# Substitutions in a nanobody designed against a Bacteroidales START-like protein

The target was a START-like domain-containing protein from Bacteroidales.

Target sequence: MERKQFQKEYPLKNVSRTALWRLISMPGGLTEWFCDKVTVDHDFYTFTWNGNQQTAKLITKHQDERIKFQWEEDEGTKHFFEMSIAKLELTGMVELIVKDVADTDDVDDSIVLWDSLIERLKRKLGLN

Starting nanobody, numbered sequentially along its chain: EVQLVESGGGLVQAGGSLRLSCVASGITNGIPFIAWYRQPPGNERDWVATIISSDNIYADSVKGRFTVSRDNAKNTLYLQMNSLEPEDTATYYCWDFRRSIWGQGTLVTVSS

Modelled complex:
Amino acid sequence: MERKQFQKEYPLKNVSRTALWRLISMPGGLTEWFCDKVTVDHDFYTFTWNGNQQTAKLITKHQDERIKFQWEEDEGTKHFFEMSIAKLELTGMVELIVKDVADTDDVDDSIVLWDSLIERLKRKLGLN
Amino acid sequence: EVQLVESGGGLVQAGGSLRLSCVASGITNGIPFIAWYRQPPGNERDWVATIISSDNIYADSVKGRFTVSRDNAKNTLYLQMNSLEPEDTATYYCWDFRRSIWGQGTLVTVSS
Repeated sequence: MERKQFQKEYPLKNVSRTALWRLISMPGGLTEWFCDKVTVDHDFYTFTWNGNQQTAKLITKHQDERIKFQWEEDEGTKHFFEMSIAKLELTGMVELIVKDVADTDDVDDSIVLWDSLIERLKRKLGLN
Repeated sequence: EVQLVESGGGLVQAGGSLRLSCVASGITNGIPFIAWYRQPPGNERDWVATIISSDNIYADSVKGRFTVSRDNAKNTLYLQMNSLEPEDTATYYCWDFRRSIWGQGTLVTVSS
């Protein structure tokens, strides 16, 4: 099945860049919304969901800006997932940008999954 | 190999209830990214509910009527569907996002 990169933007009202950065970049922050547990060994992050583990390699980390991972199963490919923070010029709002990859037929389903994860993130930030 | 098998579908009158099951096999570490989807006849698949850790999230169209749950000892996911409406007629699937594995589906038909 052909894999396709997609992107979803989430404008966040009344959020500091630093607070969002902690939640998307730090093991303690990620366990508040993204997964149950994160363990880090050098550049390898092991995420746990419901007792299941998956490991990704940290590819890029730019403080307060973006973090990019590659799942071990995607090694040697151009397939990554990335979360980045931008400021919307028109409103001054902070925006979370998610880039990910899915089988072409599953892109819309994958976006809906990310939407549900970001709803968890918004609750941790006290947002509606 | 990992396989997902849905069951519990059938014909039911509007206002009725059904409980769907999704049994996973070939998995040693549980089921990490699990959601229920449905595909109405002749239409695209729609998301129904997601089970992630301690939180469950539902599509607005089923909120208050459907409940998801999990029995990890049996590697089984459940979808309890109450107050069924004809618009709930669809083939229901469970989905493992990380492995891109869909079950075969179970048909639910809700008659008026």

All structures and binding changes described here were predicted by computation, and none was measured experimentally.

## I57→E

Computed binding went up with I57→E, and this mutant became the working design. In CDR2, I57 had rested against target helix residues S116 and R120. Glutamate kept both contacts and added a salt bridge to target R123, suggesting that an acid suited this basic patch.

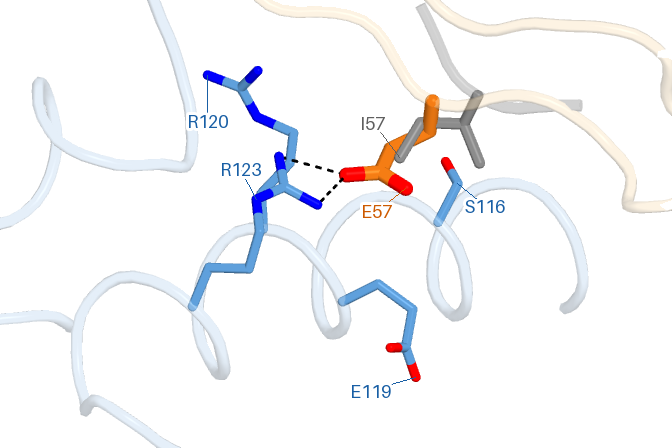
I57→E beside target S116, R120 and R123, with the old side chain in gray, the new one in orange and target residues in blue. In every panel, a dashed line is a polar contact in that particular model; only those that persist from model to model count as bonds in the text.

## N29→L + F33→S

The CDR1 pair N29→L + F33→S sent computed binding sharply down and was discarded. N29 had only grazed target N52, whereas F33 had covered target W49, L113 and L117. Serine would plausibly leave that hydrophobic patch unfilled, but the mutant could not be placed reliably, and neither substitution was tested alone.

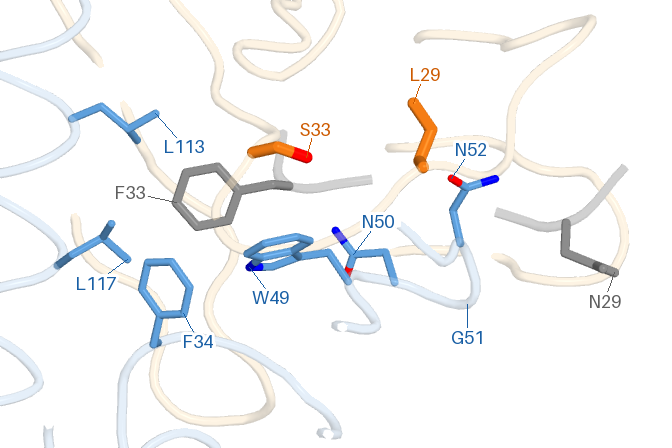
N29→L + F33→S overlaid on the working design's pose, near target W49, N52, L113 and L117.

## I31→T

With I31→T, computed binding went down, so isoleucine stayed. This CDR1 residue had made marginal contact with target W49 and N52. Threonine gained a backbone hydrogen bond to target N52, but binder I52 lost its packing against target C35 and W49, and binder R70 its salt bridge to target D36. Those losses may have outweighed the new bond.

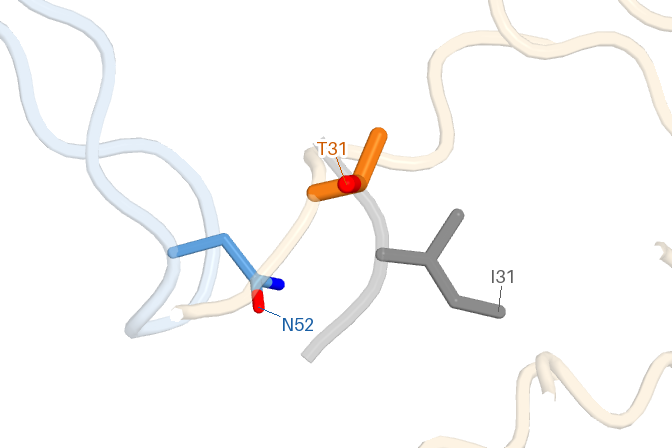
I31→T near target N52, with the earlier binder superposed on the mutant's pose.

## I31→T + P32→G + R98→N

Combining I31→T + P32→G + R98→N raised computed binding, and all three were carried forward. In CDR1, packing of P32 against target W49 gave way to backbone hydrogen bonds from T31 to target N50 and from G32 to target W49 and N50. In CDR3, N98 gave up arginine's salt bridge to target D100, but kept contact with target Q54 and W71, reached W49 and hydrogen-bonded to Q54.

Since I31→T alone had been unfavorable, the gain presumably required at least one of its partners. Glycine may have freed the loop to pair with the target backbone.

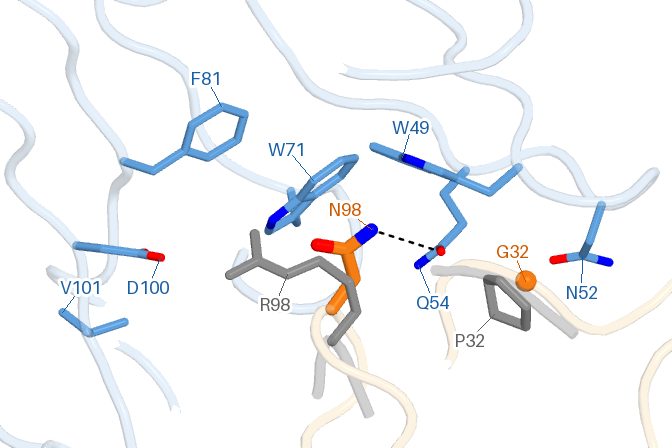
R98→N and P32→G among target W49, N52, Q54, W71 and D100.

## S53→G

Computed binding was essentially unchanged by S53→G, which was not adopted. The backbone hydrogen bond from this CDR2 position to target D36 persisted, and another formed to target N50. Gains and losses elsewhere, including loss of the salt bridge from binder R70 to target D36, appeared to cancel.

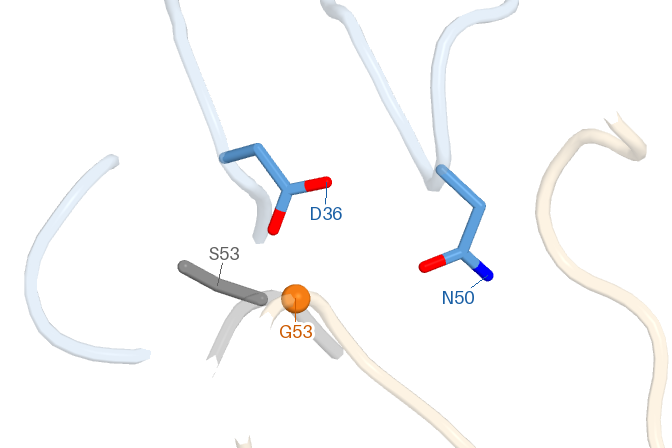
S53→G beside target D36 and N50.

## S53→W

S53→W lowered computed binding and was set aside. Tryptophan retained the backbone hydrogen bond to target D36 and also lay against that residue. The contacts did not explain the decline, although covering a carboxylate with a large ring could carry a desolvation cost.

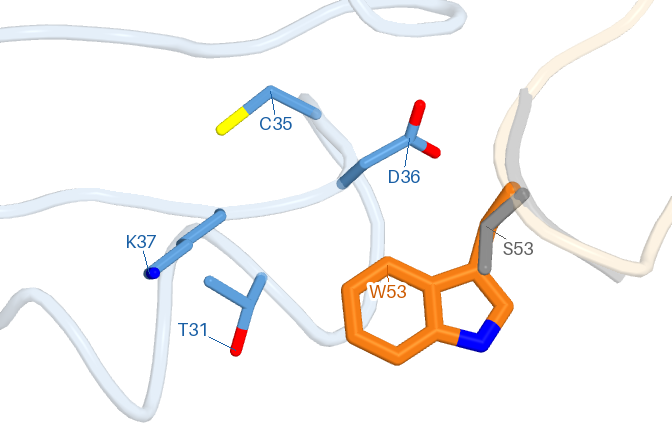
S53→W with target T31, C35, D36 and K37.

## G30→T + R99→K

Computed binding fell steeply with G30→T + R99→K, and neither was kept. In CDR3, lysine exchanged arginine's contacts with target N52 and Q54 for a salt bridge to target E73. G30 had brushed target N50 to N52, but threonine found no stable partner, and binder I27, N29 and T31 all lost contacts with that stretch. Disturbance of CDR1 was a plausible cause, though the substitutions were not separated.

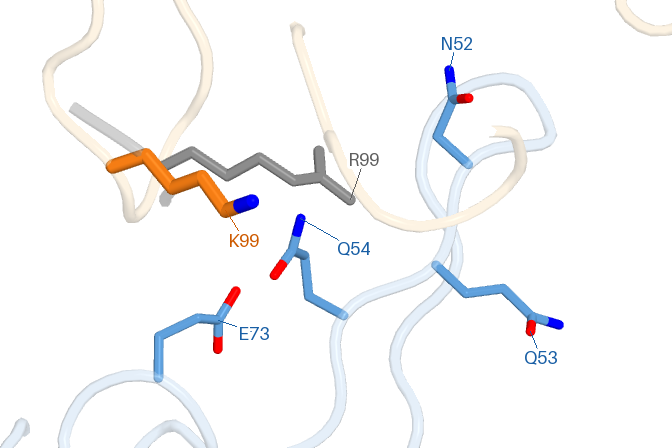
R99→K near target N52, Q53, Q54 and E73.

## F33→Y

After F33→Y, computed binding went down, and phenylalanine was retained. Tyrosine kept the contacts with target W49 and L117 and added L113, while binder W47, T50 and I52 lost packing against target S116, L113 and C35, respectively. The extra hydroxyl may have fitted this nonpolar site poorly and unsettled its neighbors.

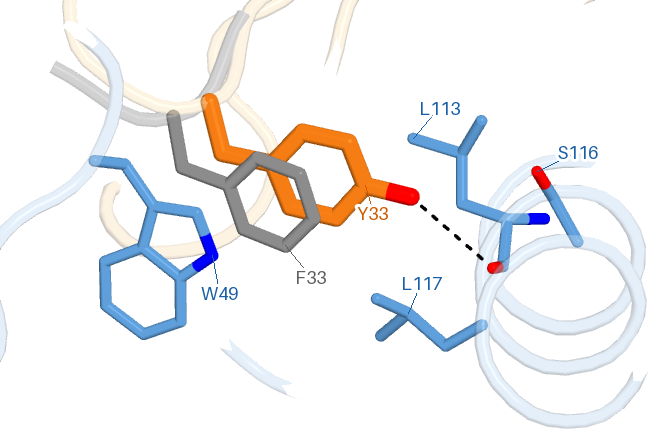
F33→Y against target W49, L113, S116 and L117.

## F97→A

F97→A produced a large rise in computed binding and entered the working design. The CDR3 phenylalanine had contacted target S110, L113 and W114, whereas alanine scarcely reached L113. Nothing was gained elsewhere, so the contacts did not account for the result. One possibility was that the ring had crowded the target helix.

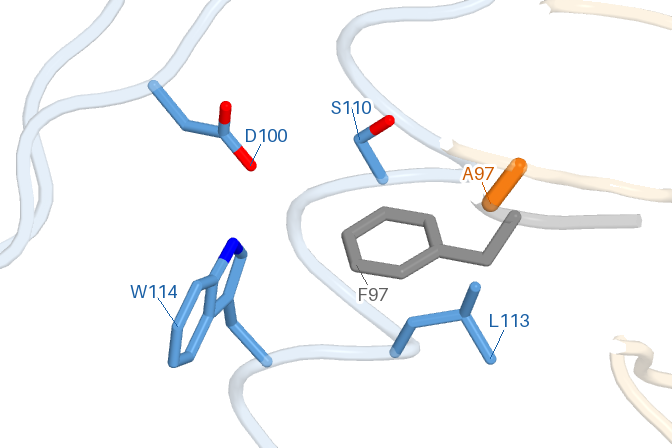
F97→A beside target D100, S110, L113 and W114.

## F33→L + S53→G

Computed binding went up with F33→L + S53→G, and both were adopted. Leucine remained against target W49 and L113 but no longer reached L117. Binder position 53 made only glancing contact with target D36 and N50 before and after. Because S53→G had been neutral, a better fit of leucine seemed the likelier cause, although that test had used an earlier background.

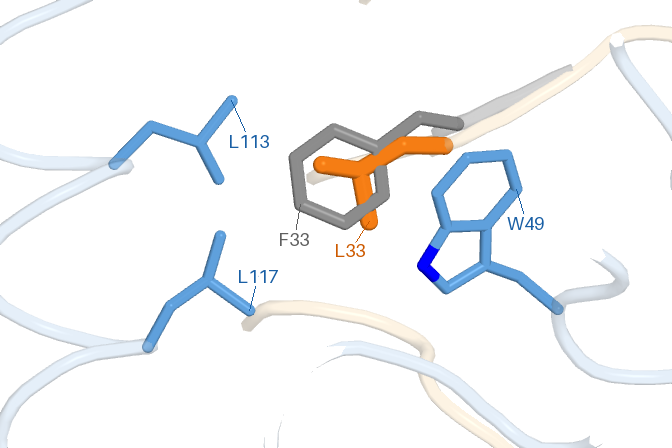
F33→L against target W49, L113 and L117.

## N98→S

N98→S left computed binding about level, and the working design kept asparagine. Serine preserved both the hydrogen bond to target Q54 and the packing against target W71, suggesting that either small polar side chain could serve this CDR3 position.

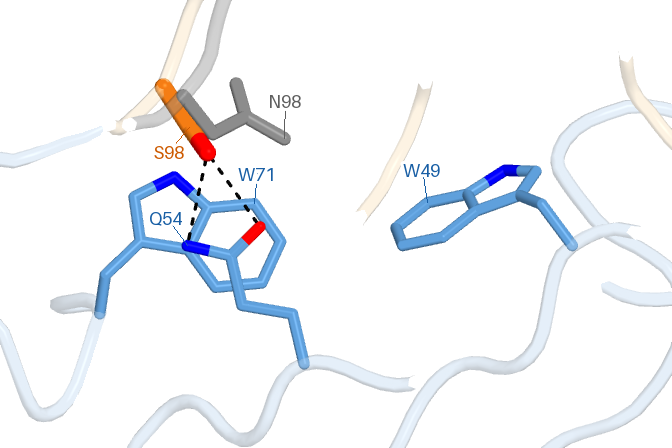
N98→S near target W49, Q54 and W71.

## T50→S + I51→T

The CDR2 mutant T50→S + I51→T had lower computed binding and was dropped. S50 still hydrogen-bonded to target S116 but, lacking threonine's methyl group, lost contact with target L113. T51 gained a backbone hydrogen bond to target N50, which isoleucine had only skimmed, while binder I52 parted from target C35. Reduced nonpolar packing may have been responsible.

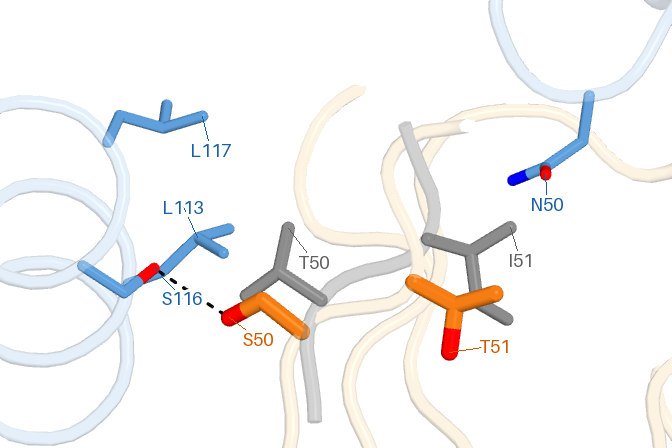
T50→S + I51→T with target N50, L113, S116 and L117.

## L33→I

Computed binding dropped sharply with L33→I, so leucine remained. Isoleucine touched the same target residues, W49 and L113, but the nanobody shifted, and backbone hydrogen bonds from T31 and G32 to target Q53 and N52 disappeared. Branching next to the backbone may have distorted CDR1, which would make shape important here as well as hydrophobicity.

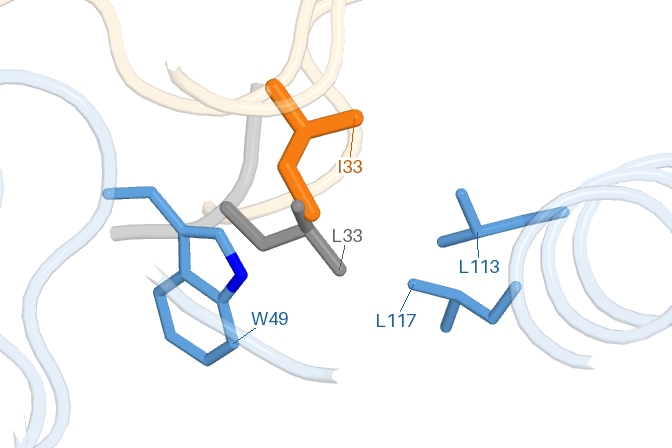
L33→I beside target W49, L113 and L117.

## D55→E

D55→E drove computed binding far down and was rejected. The longer CDR2 acid kept the salt bridge to target R120 but lost the backbone hydrogen bond to it. The binder also moved, breaking CDR1 contacts with target N52, Q53 and L113. Aspartate's shorter reach apparently suited the spacing better.

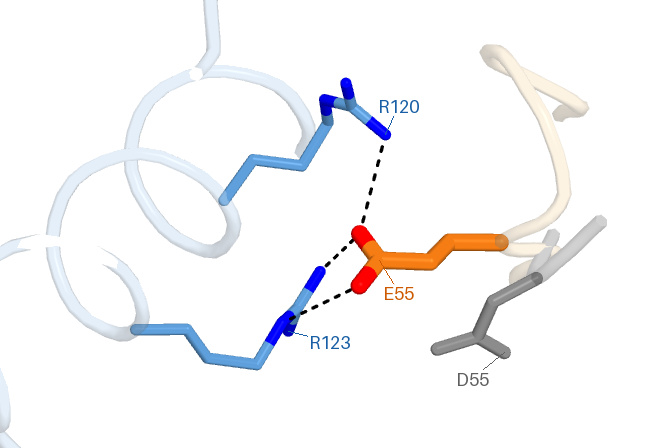
D55→E near target R120 and R123, with the earlier binder superposed on the mutant's pose.

## L33→P + D55→E + R99→N

Together, L33→P + D55→E + R99→N reduced computed binding, and none was retained. P33 held target W49 but lost L113. N99 lacked arginine's hydrogen bond to the target Q53 backbone, its packing against Q54 and its salt bridge to E73. Here E55 preserved both interactions with target R120, and the decline was smaller than for D55→E alone, suggesting that its cost depended on context.

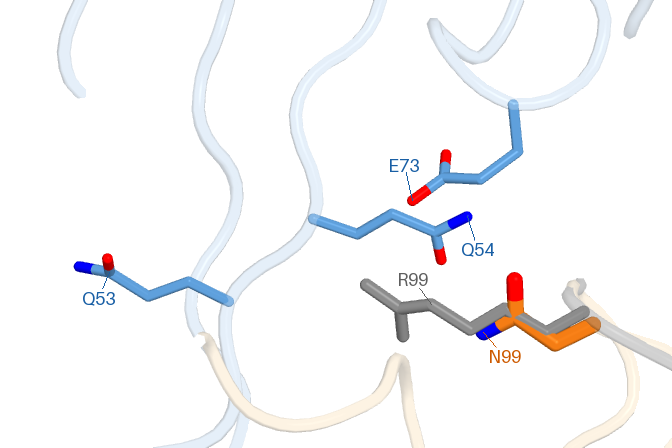
R99→N beside target Q53, Q54 and E73.

## T31→S + N56→S + E57→V

Computed binding declined with T31→S + N56→S + E57→V, leaving the working design as it was. S31 lost the backbone pairing with target Q53, and S56 lost a faint contact with target R120. V57 lay against target E119 and R120 but could not form glutamate's salt bridge to R123. Either the lost pairing or the lost charge could have contributed.

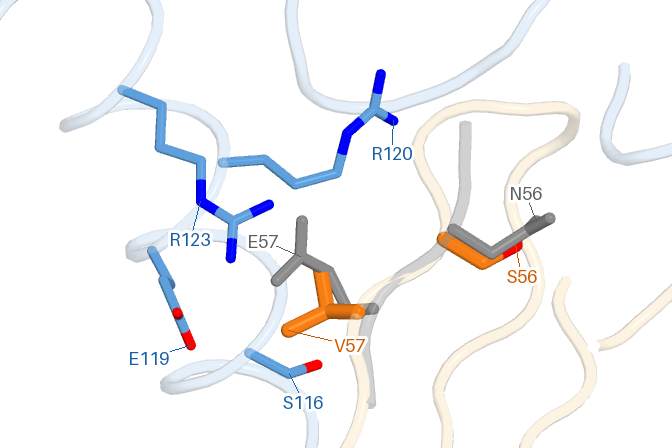
E57→V and N56→S near target S116, E119, R120 and R123.

## N29→L + R99→A

N29→L + R99→A caused a large fall in computed binding and was not pursued. No reliable complex emerged. N29 had only lightly contacted target G51 to Q53, whereas R99 had engaged target Q53, Q54 and E73 in ways alanine could not. Both mutants containing N29→L lacked a dependable pose, but each also removed a well-connected side chain, so the cause remained open.

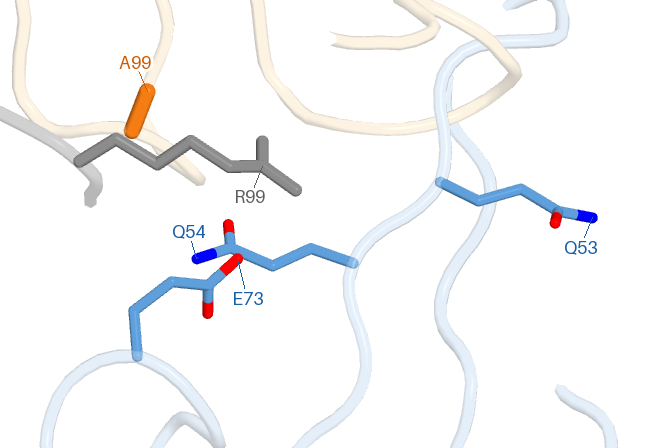
R99→A overlaid on the working design's pose, beside target Q53, Q54 and E73.

## T31→G + A35→G + N98→Y

With T31→G + A35→G + N98→Y, computed binding went down steeply, and the mutant was discarded. G31 kept the backbone pairing with target Q53, and G35, like alanine, hardly met target L113. Y98 lay against target W49 and W71 but lost the hydrogen bond to Q54. Some backbone bonds formed elsewhere, while binder G32 lost its bond to target N52, and binder I52 and R70 theirs to target N50. A looser CDR1, the bulk of tyrosine, or both may have been at fault.

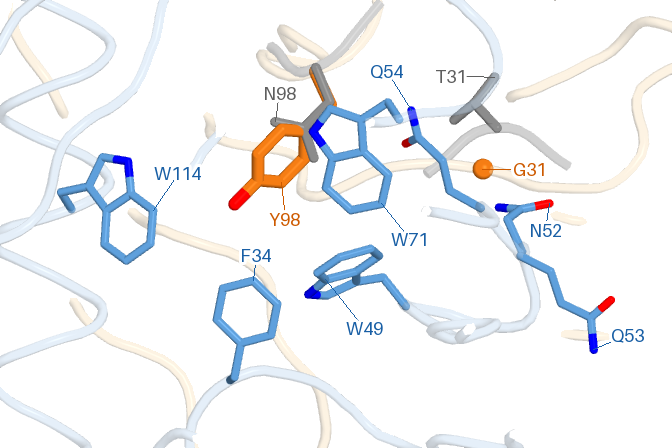
N98→Y and T31→G among target W49, N52, Q53, Q54 and W71.

## The resulting design and the target's preferences

The best design overall carried I31→T + P32→G + F33→L + S53→G + I57→E + F97→A + R98→N. Its computed binding was far above that of the starting nanobody, and its interface was predicted with confidence.

Final sequence: EVQLVESGGGLVQAGGSLRLSCVASGITNGTGLIAWYRQPPGNERDWVATIIGSDNEYADSVKGRFTVSRDNAKNTLYLQMNSLEPEDTATYYCWDANRSIWGQGTLVTVSS

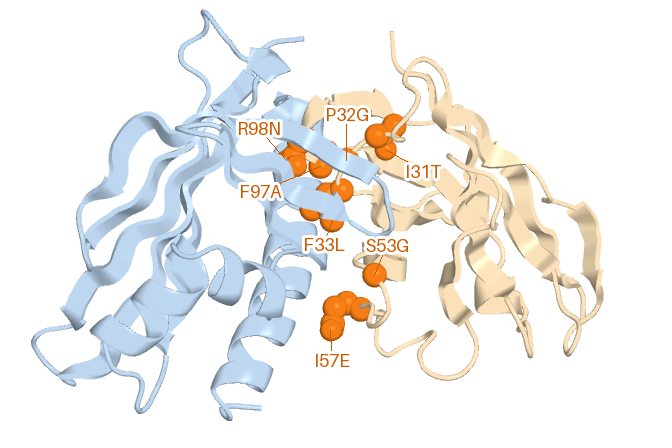
The final complex, with the target in pale blue, the binder in pale orange and side chains that differ from the start as orange spheres.

Along the target's helical surface, the predictions favored complementary charges on either side of a nonpolar center. Binder D55 and E57 met target R120 and R123, while binder L33, T50 and I52 covered target W49, L113 and L117. Binder Y37, R45, W95 and W102 gathered around target D106 and D109, and binder W47 lay on target V112 and S116, although these positions were never varied.

At the target's strands and loop, the predictions favored backbone hydrogen bonds from binder T31, G32 and I52 to target Q53, N52 and N50. In CDR3 they favored alanine over phenylalanine at 97, a small polar residue at 98 to bond with target Q54, and probably arginine at 99.

The clearest substitutions to avoid were isoleucine or tyrosine at binder position 33, tryptophan at 53 and glutamate at 55. Changes at 29, 30, 50, 51 and 99, and tyrosine at 98, were also disfavored, but were tested only in combinations. Overall, the predictions favored side chains of fitting length and shape that preserved the backbone pairing over those that simply added contact.